A tryptophan on a loop of the target, a PPOX class F420-dependent oxidoreductase from Streptomyces, marked the binding site, along with a hydrophobic patch and several arginines. The starting design was an 82-residue minibinder that met this surface with its second and third helices. All structures and binding effects described here were a prediction model's presumably reasonable estimates, and none was measured.

Target sequence: MTGPPHLAVLTTLLPDGHPQSHVVWVGHEPGRLLVNTERHRAKYRNVLRDSRVTVLLVDGHDPHRFLEVRGAVTEVVGGSAARQHADRLSHAYRGRGYPSESIRTERVVLVIEPLRCLAAQGPSLRTLDAGPRGQGEWSPPRPE

Starting binder sequence: GDYERMARALRELRRAAKEVMEESDDEELKDALNFHLGYMLLALIAFKGAEDPDDKEEAKKLFNFAKEDLKEAMEEWKRKRQ

Backbone model:
């Protein structure tokens, strides 16, 4: 449980519904994922408008191991709890607290409830869901 | 500009980290170096692709955090082997 944190990407929806991906730090609680951000960031505004998100977690040791979590932001926590959470995430990712001088607007925690998860493990597990096996090239799957 | 400087720093630090990883048998260290390099690359791509100045600023911040941590891990390894 105390292994290295994951490389993490949060995907949110822009006003026109187009997805936007953000590089983030992700924390964990039983049954929930936690992303810490600031009120002025696009990811905060996007989830207030449309709570649906996807989180991609990539294993820090083996990039062919990843977890895709489809879910929704069900709670936004502010105040001192969010500030403390930023410090905990910074300790997990960097081994030190989050520098106060790097904070521009109020920190908030986006509490994400997972609704569906997909796990992938190495090339031997990426059959038809991973797309075609063209070495050095990619193409979309053909329609049936 | 900033993208070119960040990209150059990543290339140089990747080479330095590979030399450390080839010399060390410390798997925890190797995992940490790869993790920081991974975050630097992701942050560089996010910086290049962002149109919003706030998103660019955030990507650059994350890039610099990972860069500092990568350098620190390699410096600590060098000190310990002496």
């Amino acid at each position: 449980m105390t292994g290295p944190p994951h490389l993490a990407v949060l995907t949110t929806l822009l006003p026109d519904g187009h997805p936007q991906s953000h590089v983030v730090w992700v924390g964990h609680e039983p049954g929930r994922l936690l992303v810490n951000t600031e009120r002025h960031r696009a990811k905060y505004r996007n989830v207030l408008r449309d709570s649906r998100v996807t989180v991609l977690l990539v294993d820090g040791h083996d990039p062919h191991r990843f977890l895709e979590v489809r879910g929704a932001v069900t709670e936004v926590v502010g105040g001192s709890a969010a500030r403390q959470h930023a410090d905990r995430l910074s300790h997990a990712y960097r081994g030190r607290g989050y520098p106060s001088e790097s904070i521009r607007t109020e920190r908030v925690v986006l509490v994400i409830e997972p609704l569906r998860c997909l796990a992938a493990q190495g090339p031997s597990l990426r059959t038809l869901d991973a797309g075609p096996r063209g070495q050095g090239e990619w193409s979309p799957p053909r329609p049936e | 500009g900033d993208y070119e400087r960040m990209a150059r720093a990543l290339r140089e630090l990747r080479r330095a980290a590979k030399e450390v990883m080839e010399e060390s048998d410390d798997e925890e260290l190797k995992d940490a170096l790869n993790f920081h390099l991974g975050y630097m690359l992701l942050a560089l791509i996010a910086f290049k692709g962002a149109e919003d100045p706030d998103d660019k600023e955030e990507a650059k911040k994350l890039f610099n955090f990972a860069k500092e941590d990568l350098k620190e891990a390699m410096e600590e390894w060098k000190r310990k082997r002496q």

Each variant was made from the best design so far, called the parent, and compared with it.

## Variant 1: D52E, E68P

The binder's loop residue Asp52 formed a salt bridge with target Arg45, and Glu68 in helix 3 formed one with target Arg94. The predicted outcome of mutating both was a steep decline in binding, with no reliable pose. Glutamate preserved the charge at 52, whereas proline removed a charge and probably disrupted helix 3.

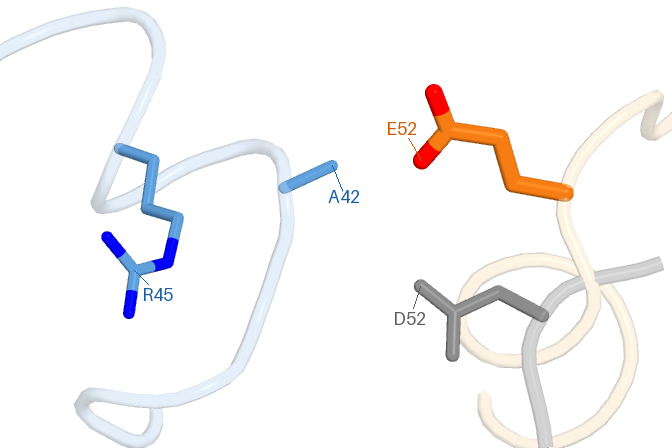
D52E beside target Ala42 and Arg45, with the old side chain gray, the new one orange and target residues blue. Dashes in these pictures mark polar contacts in a single prediction; only those that persist from model to model count as bonds in the text.

## Variant 2: E58Q, E68K

In binder helix 3, Glu58 paired with target Arg41 and Lys43, and Glu68 with target Arg94. Against the parent, the computed result was a large loss. The binder could not be placed confidently, plausibly because neutralizing one acid and reversing another's charge suited this basic surface poorly.

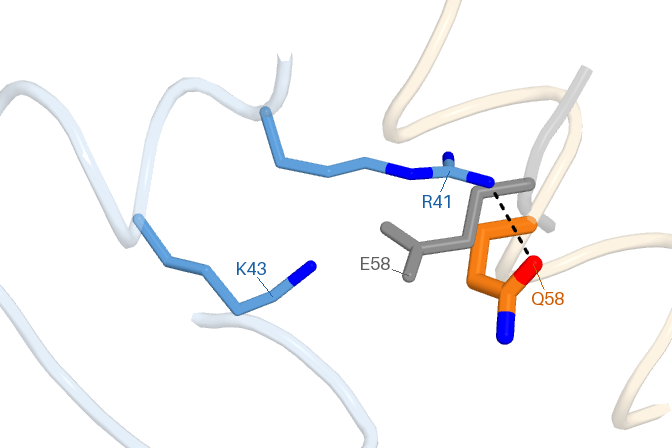
E58Q with target Arg41 and Lys43.

## Variant 3: A46D, D55E, E57I, L62Y

Binder Ala46, in helix 2, grazed target Val23. From helix 3, Asp55 hydrogen-bonded to target Gln20, Glu57 paired with target Arg41, and Leu62 rested against target Val23 and Trp25. Modeling suggested that the binder lost affinity upon these mutations.

Asp46 bonded to the target's Val23 backbone, Glu55 reached its His22, Ala42 and Lys43, and Tyr62 added contact with its Val24. However, Ile57 gave up the salt bridge, and binder Leu42 left target Val23. Those losses, or the cost of desolvating Asp46, may have outweighed the additions.

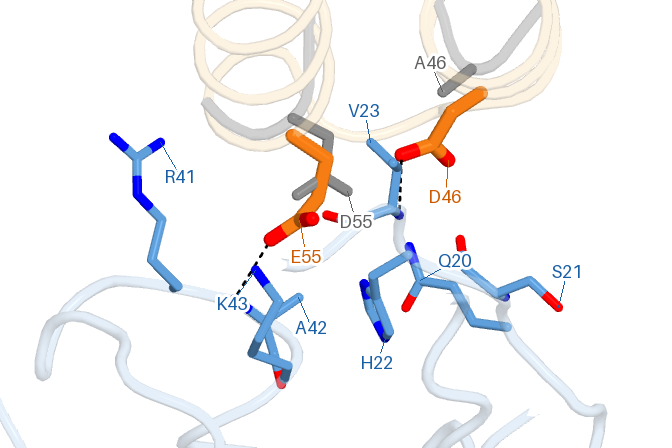
D55E and A46D with target Gln20, His22, Val23, Ala42 and Lys43.

## Variant 4: A43I, F65M

Binder Ala43, in helix 2, lightly touched target Val23, while Phe65 in helix 3 nestled among target Trp25, Arg94, Tyr98 and Pro99. Predicted binding was greatly diminished by this pair, and no dependable complex emerged. Flexible methionine may have replaced the flat ring poorly, or isoleucine may have crowded the interface.

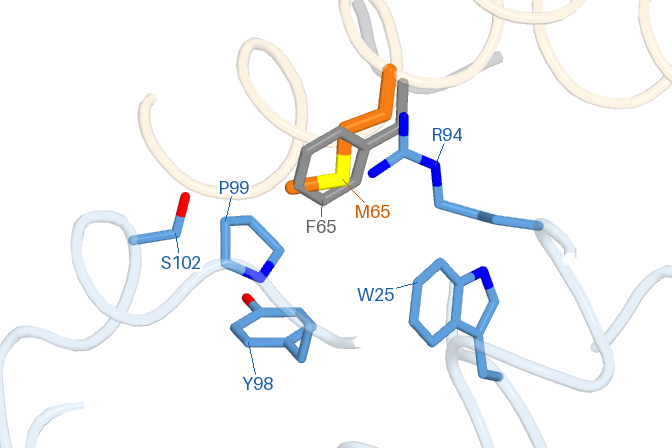
F65M among target Trp25, Arg94, Tyr98 and Pro99.

## Variant 5: E58S, D69E

Binder Glu58 bridged to target Arg41 and Lys43, and Asp69, further along helix 3, to target Arg94 and Arg96. With both changed, the modeled outcome was a sharp decline and an uncertain pose. Serine lacked the charge and reach of Glu58, and the longer acid at 69 may also have fitted badly.

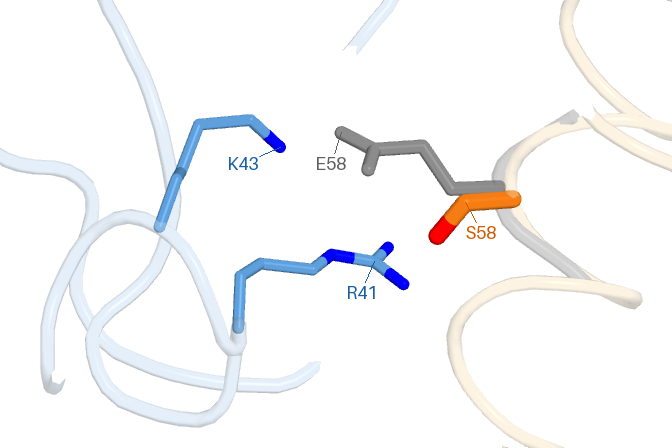
E58S overlaid on the parent's pose, with target Arg41 and Lys43.

## Variant 6: A43S, D54N, F65V, E72N

Binder Ala43 sat near target Val23, Asp54 met target His40 and Arg41, Phe65 lay against target Trp25 and its neighbors, and Glu72 paired with target Arg96. Relative to the parent, the prediction was a heavy loss, without a trustworthy pose. Removing two acids and shrinking a well-packed ring could each have contributed.

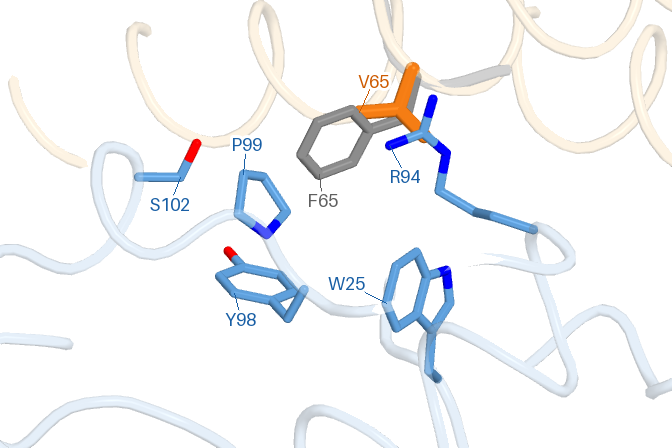
F65V overlaid on the parent's pose, with target Trp25, Arg94, Tyr98 and Pro99.

## Variant 7: A46G, K61I

Binder Ala46 scarcely reached target Val23. Lys61, in helix 3, hydrogen-bonded to the target's Ser102 backbone and lay near its Arg41. Modeling suggested that the binder gained affinity, and this variant became the parent.

Gly46 made no lasting contact, Ile61 only brushed target Arg41, Tyr98 and Ser102, and binder Glu58 lost its bridge to Arg41. Relief of repulsion between Lys61 and Arg41 was a plausible explanation, although neither mutation was tested alone.

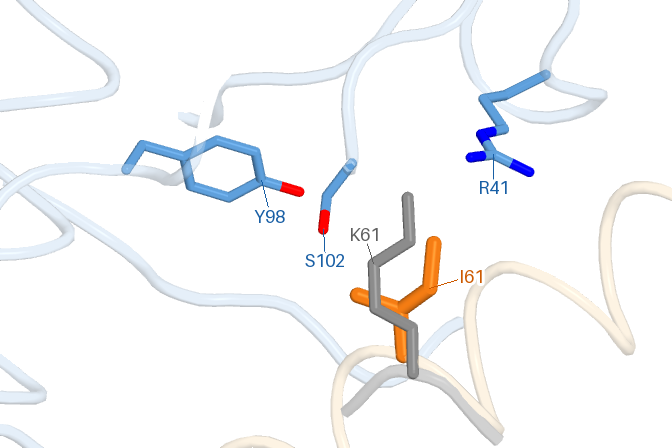
K61I with target Arg41, Tyr98 and Ser102.

## Variant 8: G38Y, E57L

Binder Gly38, in helix 2, just reached target Leu7, and Glu57 now paired with target Arg41 and Arg104. Computed binding was strongly diminished by these mutations. Tyr38 lay against target Leu7 and Pro63, but Leu57 kept neither salt bridge, and binder Tyr39 exchanged a hydrogen bond to target Ala8 for one to Trp25. Lost charge pairing and displacement by the new ring were both possible causes.

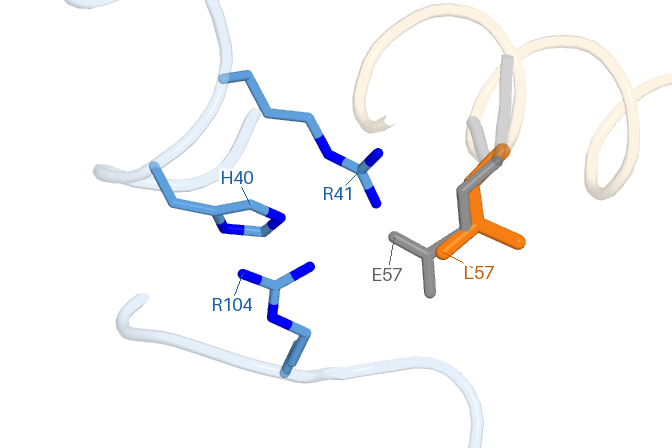
E57L with target His40, Arg41 and Arg104.

## Variant 9: D31R, A32L, F65E, D69E

In binder helix 2, Asp31 hydrogen-bonded to target His61, and Ala32 had no regular partner. Phe65 adjoined target Trp25, and Asp69 engaged target Arg94 and Arg96. The predicted outcome was a severe decline, leaving the pose unresolved. A carboxylate among the target's aromatic rings and proline was a likely liability, though it came with three other changes.

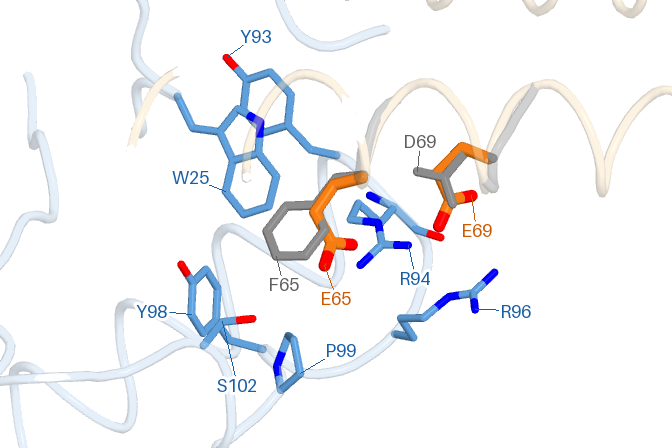
F65E and D69E overlaid on the parent's pose, with target Trp25, Arg94, Arg96 and Tyr98.

## Variant 10: Y39W, A50Q

Binder Tyr39, in helix 2, lay against target Leu7, Val23, Trp25 and Tyr93 and hydrogen-bonded to the backbone of target Ala8 and Val24. Ala50, in the following loop, had no stable contact. Compared with the parent, the computed result was a gain, and both mutations were carried forward.

Trp39 kept the hydrophobic partners without the backbone bonds. Gln50 added hydrogen bonds to the target's His22 and Ser21 backbone, and neighboring Gly49 bonded to target Gln20, although binder Asp31 and Phe35 shed some contacts. The larger ring, the newly anchored loop or both may have helped.

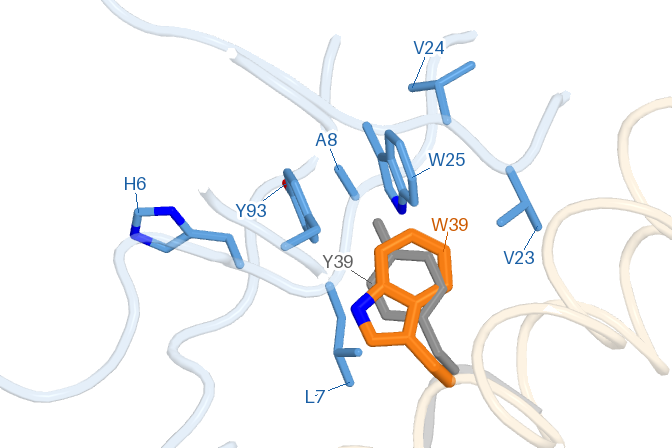
Y39W with target Leu7, Val23, Trp25 and Tyr93.

## Variant 11: L29F, E72D

Binder Leu29, in helix 2, made no consistent target contact, while Glu72 paired with target Arg96. Modeling suggested that the binder retained about the same affinity, and the parent was kept. Phe29 stayed out of the interface and Asp72 preserved the bridge, so charge seemed to matter more than length at 72.

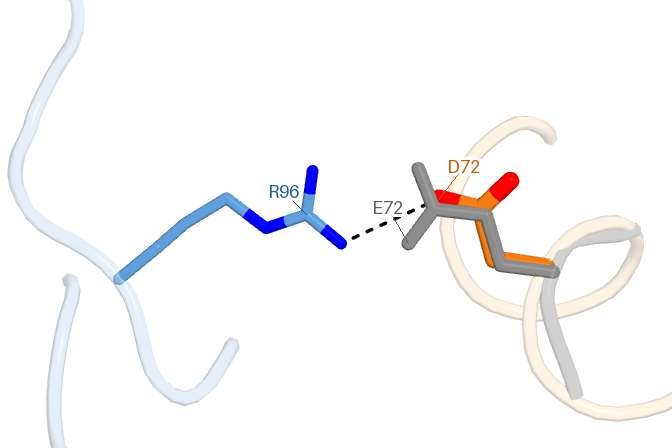
E72D with target Arg96.

## Variant 12: D31N, F35Q, L62I, D69Q

In binder helix 2, Asp31 touched target His61, and Phe35 touched target Pro5 and Gly60. Leu62 covered target Val23 and Trp25, and Asp69 paired with target Arg94 and Arg96. Expected binding was much diminished by this set, and no credible pose remained. Losing a ring and an acid while reshaping a hydrophobic contact probably weakened several parts of the interface together.

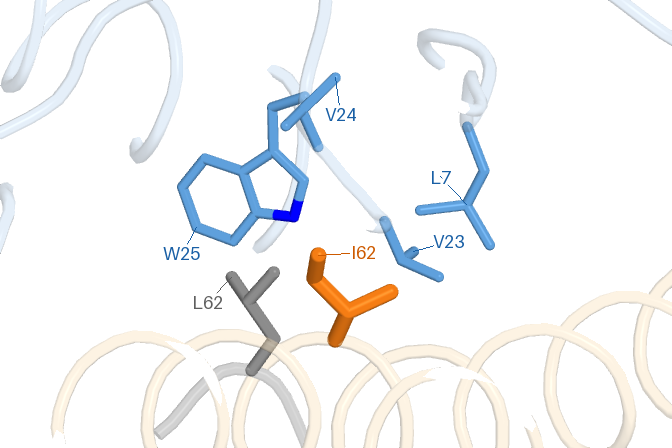
L62I with target Leu7, Val23, Val24 and Trp25.

## Variant 13: D31R, K48G

Binder Asp31 leaned on target His61, whereas Lys48, near the end of helix 2, had no persistent target partner. The modeled outcome of changing them was a steep decline. Arg31 still met His61, but binder Gly49 lost its bond to target Gln20, Gln50 switched from target His22 to Gln20, and Asp52 left target Ala42. These shifts clustered near position 48, suggesting that glycine there loosened the helix end and loop.

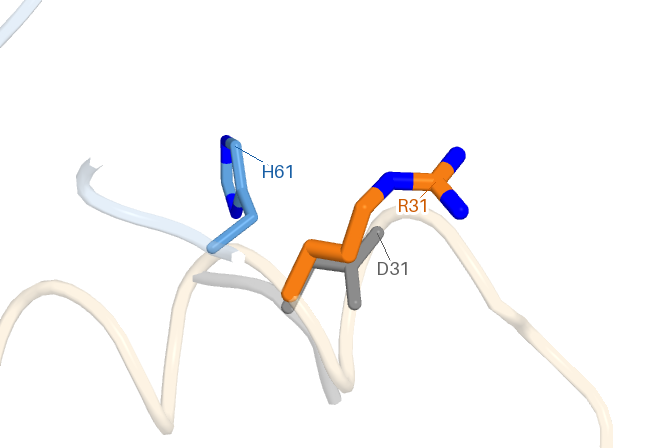
D31R with target His61.

## Variant 14: Q50I, E58P, D69E, E72Q

Binder Gln50 bonded to target Ser21 and His22, and Glu58 now engaged target Thr37, Arg41, Lys43 and Arg107. Asp69 paired with target Arg94 and shared target Arg96 with Glu72. Against the parent, the prediction was a large loss, with no settled pose. Proline at such a well-connected helical position was a natural suspect, but the polar anchor at 50 and the charge at 72 had also gone.

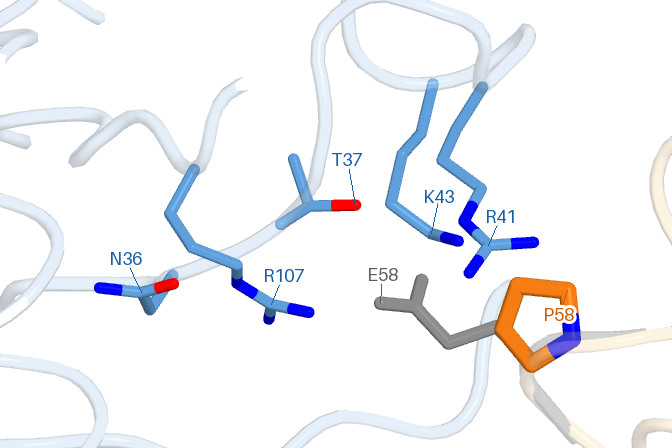
E58P overlaid on the parent's pose, with target Thr37, Arg41, Lys43 and Arg107.

## Variant 15: L42R, E57I

Binder Leu42, in helix 2, sat against target Leu7, Val9 and Val23, and Glu57 bridged to target Arg41 and Arg104. Modeling suggested that the binder lost much of its affinity, and its placement was uncertain. Every variant with a hydrophobic residue at 57 had fared worse, which implicated the missing acid, though bulky arginine may also have fitted poorly at 42.

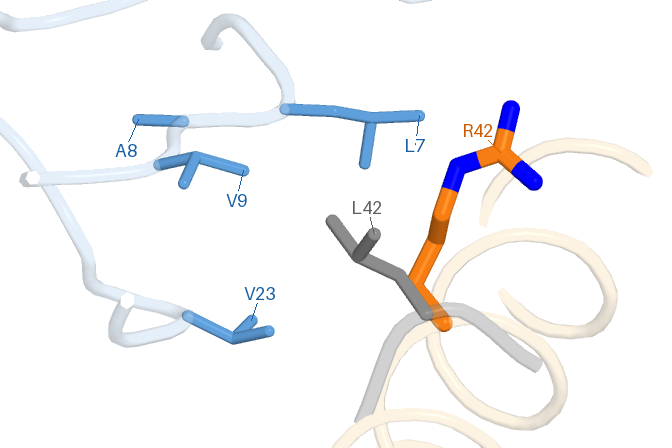
L42R with target Leu7, Ala8, Val9 and Val23.

## Variant 16: D31E, E51D

Binder Asp31 contacted target His61, and loop residue Glu51 skimmed target Gln20. Predicted binding was essentially unaffected by these mutations, so the parent stayed. Both new side chains touched the same partners only lightly, consistent with peripheral positions that tolerated either acid.

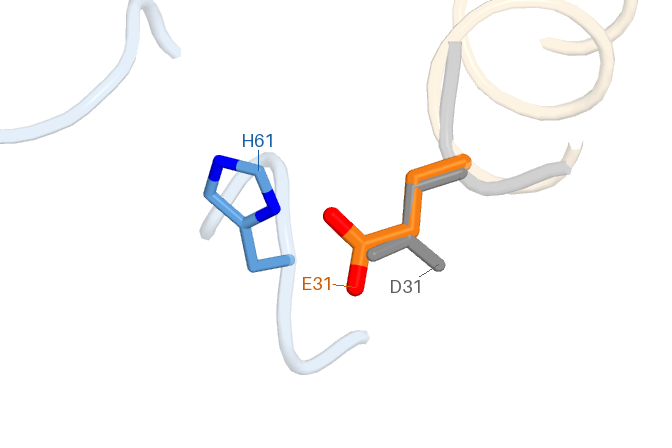
D31E with target His61.

## Variant 17: E19K, D31R, L42K, G49I

Binder Glu19, in helix 1, had no steady target partner, and Asp31 touched target His61. Leu42 met target Leu7, Val9 and Val23, while the Gly49 backbone bonded to target Gln20. The computed outcome was an improvement, and all four mutations passed into the new parent.

Lys42 hydrogen-bonded to target His6 and lay along His6 and Leu7. Ile49 kept the backbone bond and added packing against target Ser21. Lys19 and Arg31 made no lasting contact, binder Phe35 moved from target Pro5 to Pro4, and Leu62 left target Val23. Lysine's hydrocarbon stem and polar tip may have suited the edge of the hydrophobic patch, but its contribution could not be separated from the others.

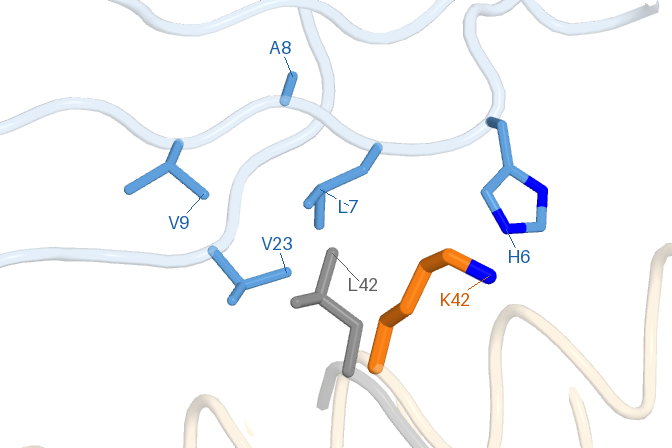
L42K with target His6, Leu7, Val9 and Val23.

## Variant 18: K42I, I49N, L62I, F65M

Binder Lys42 engaged target His6 and Leu7, Ile49 met target Gln20 and Ser21, and Leu62 and Phe65 both pressed on target Trp25. With the parent as the reference, the modeled result was a major loss, and no reliable complex formed. L62I and F65M had each appeared in an earlier large loss, hinting at disturbed packing around Trp25, although Lys42's hydrogen bond was also removed.

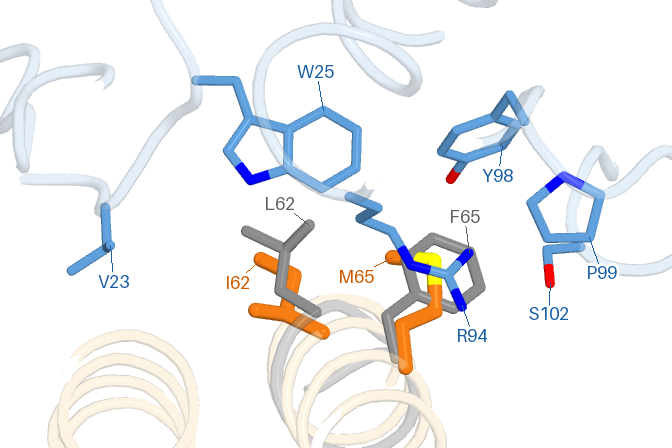
F65M and L62I with target Val23, Trp25, Arg94, Tyr98 and Pro99.

## Variant 19: D55N, E72I

Binder Asp55 bonded to the backbone of target Ala42 and Lys43 and formed a salt bridge with that lysine, while Glu72 paired with target Arg96. Modeling suggested that the binder lost a great deal of affinity. Asn55 bonded to target His22 instead, Ile72 hardly reached Arg96, and binder Phe35, Trp39 and Ile49 also lost contacts. Removing acids from two distant parts of helix 3 may have shifted the whole binder.

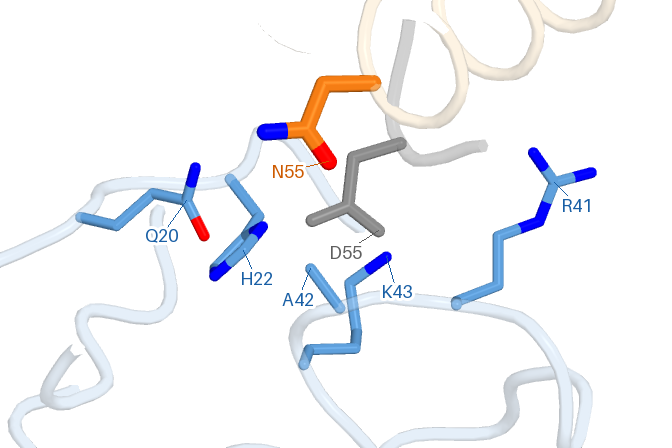
D55N with target His22, Arg41, Ala42 and Lys43.

## The resulting design

Variant 17 was the best design overall, with a confident modeled interface and far better predicted binding than the start. It carried E19K, D31R, Y39W, L42K, A46G, G49I, A50Q and K61I.

Final binder sequence: GDYERMARALRELRRAAKKVMEESDDEELKRALNFHLGWMLKALIGFKIQEDPDDKEEAKILFNFAKEDLKEAMEEWKRKRQ

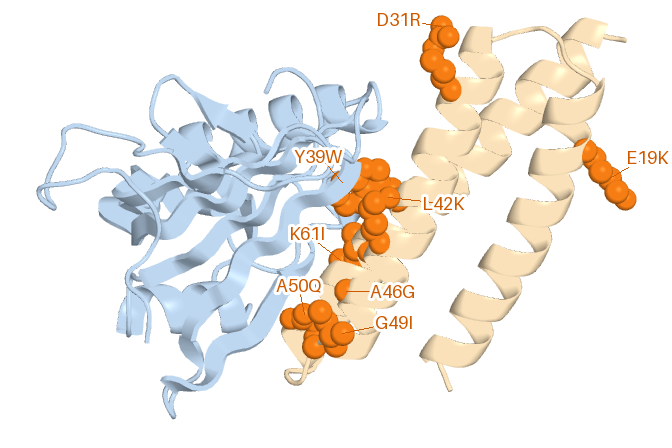
The final complex, with the target pale blue, the binder pale orange and side chains that differ from the start as orange spheres.

Because mutations always came in groups, preferences at single positions remained inferences. The predictions favored an acidic face along binder helix 3 and the preceding loop. Asp52, Asp54, Asp55, Glu57 and Glu58 met the target's Arg41, Lys43, Arg45, Arg104 and Arg107, while Glu68, Asp69 and either acid at 72 met its Arg94 and Arg96. An uncharged residue at binder position 61 appeared preferable to lysine.

Around target Trp25, the predictions favored aromatic rings at binder positions 39 and 65 and leucine at 62, with Phe35 extending the hydrophobic contact. At the edges, they favored binder Lys42 beside target His6, and Ile49 and Gln50 for packing and hydrogen bonding along the target strand from Gln20 to His22. They argued against neutralizing or reversing the interface acids, replacing Phe65 with a nonaromatic residue, putting proline in helix 3 and placing glycine at 48.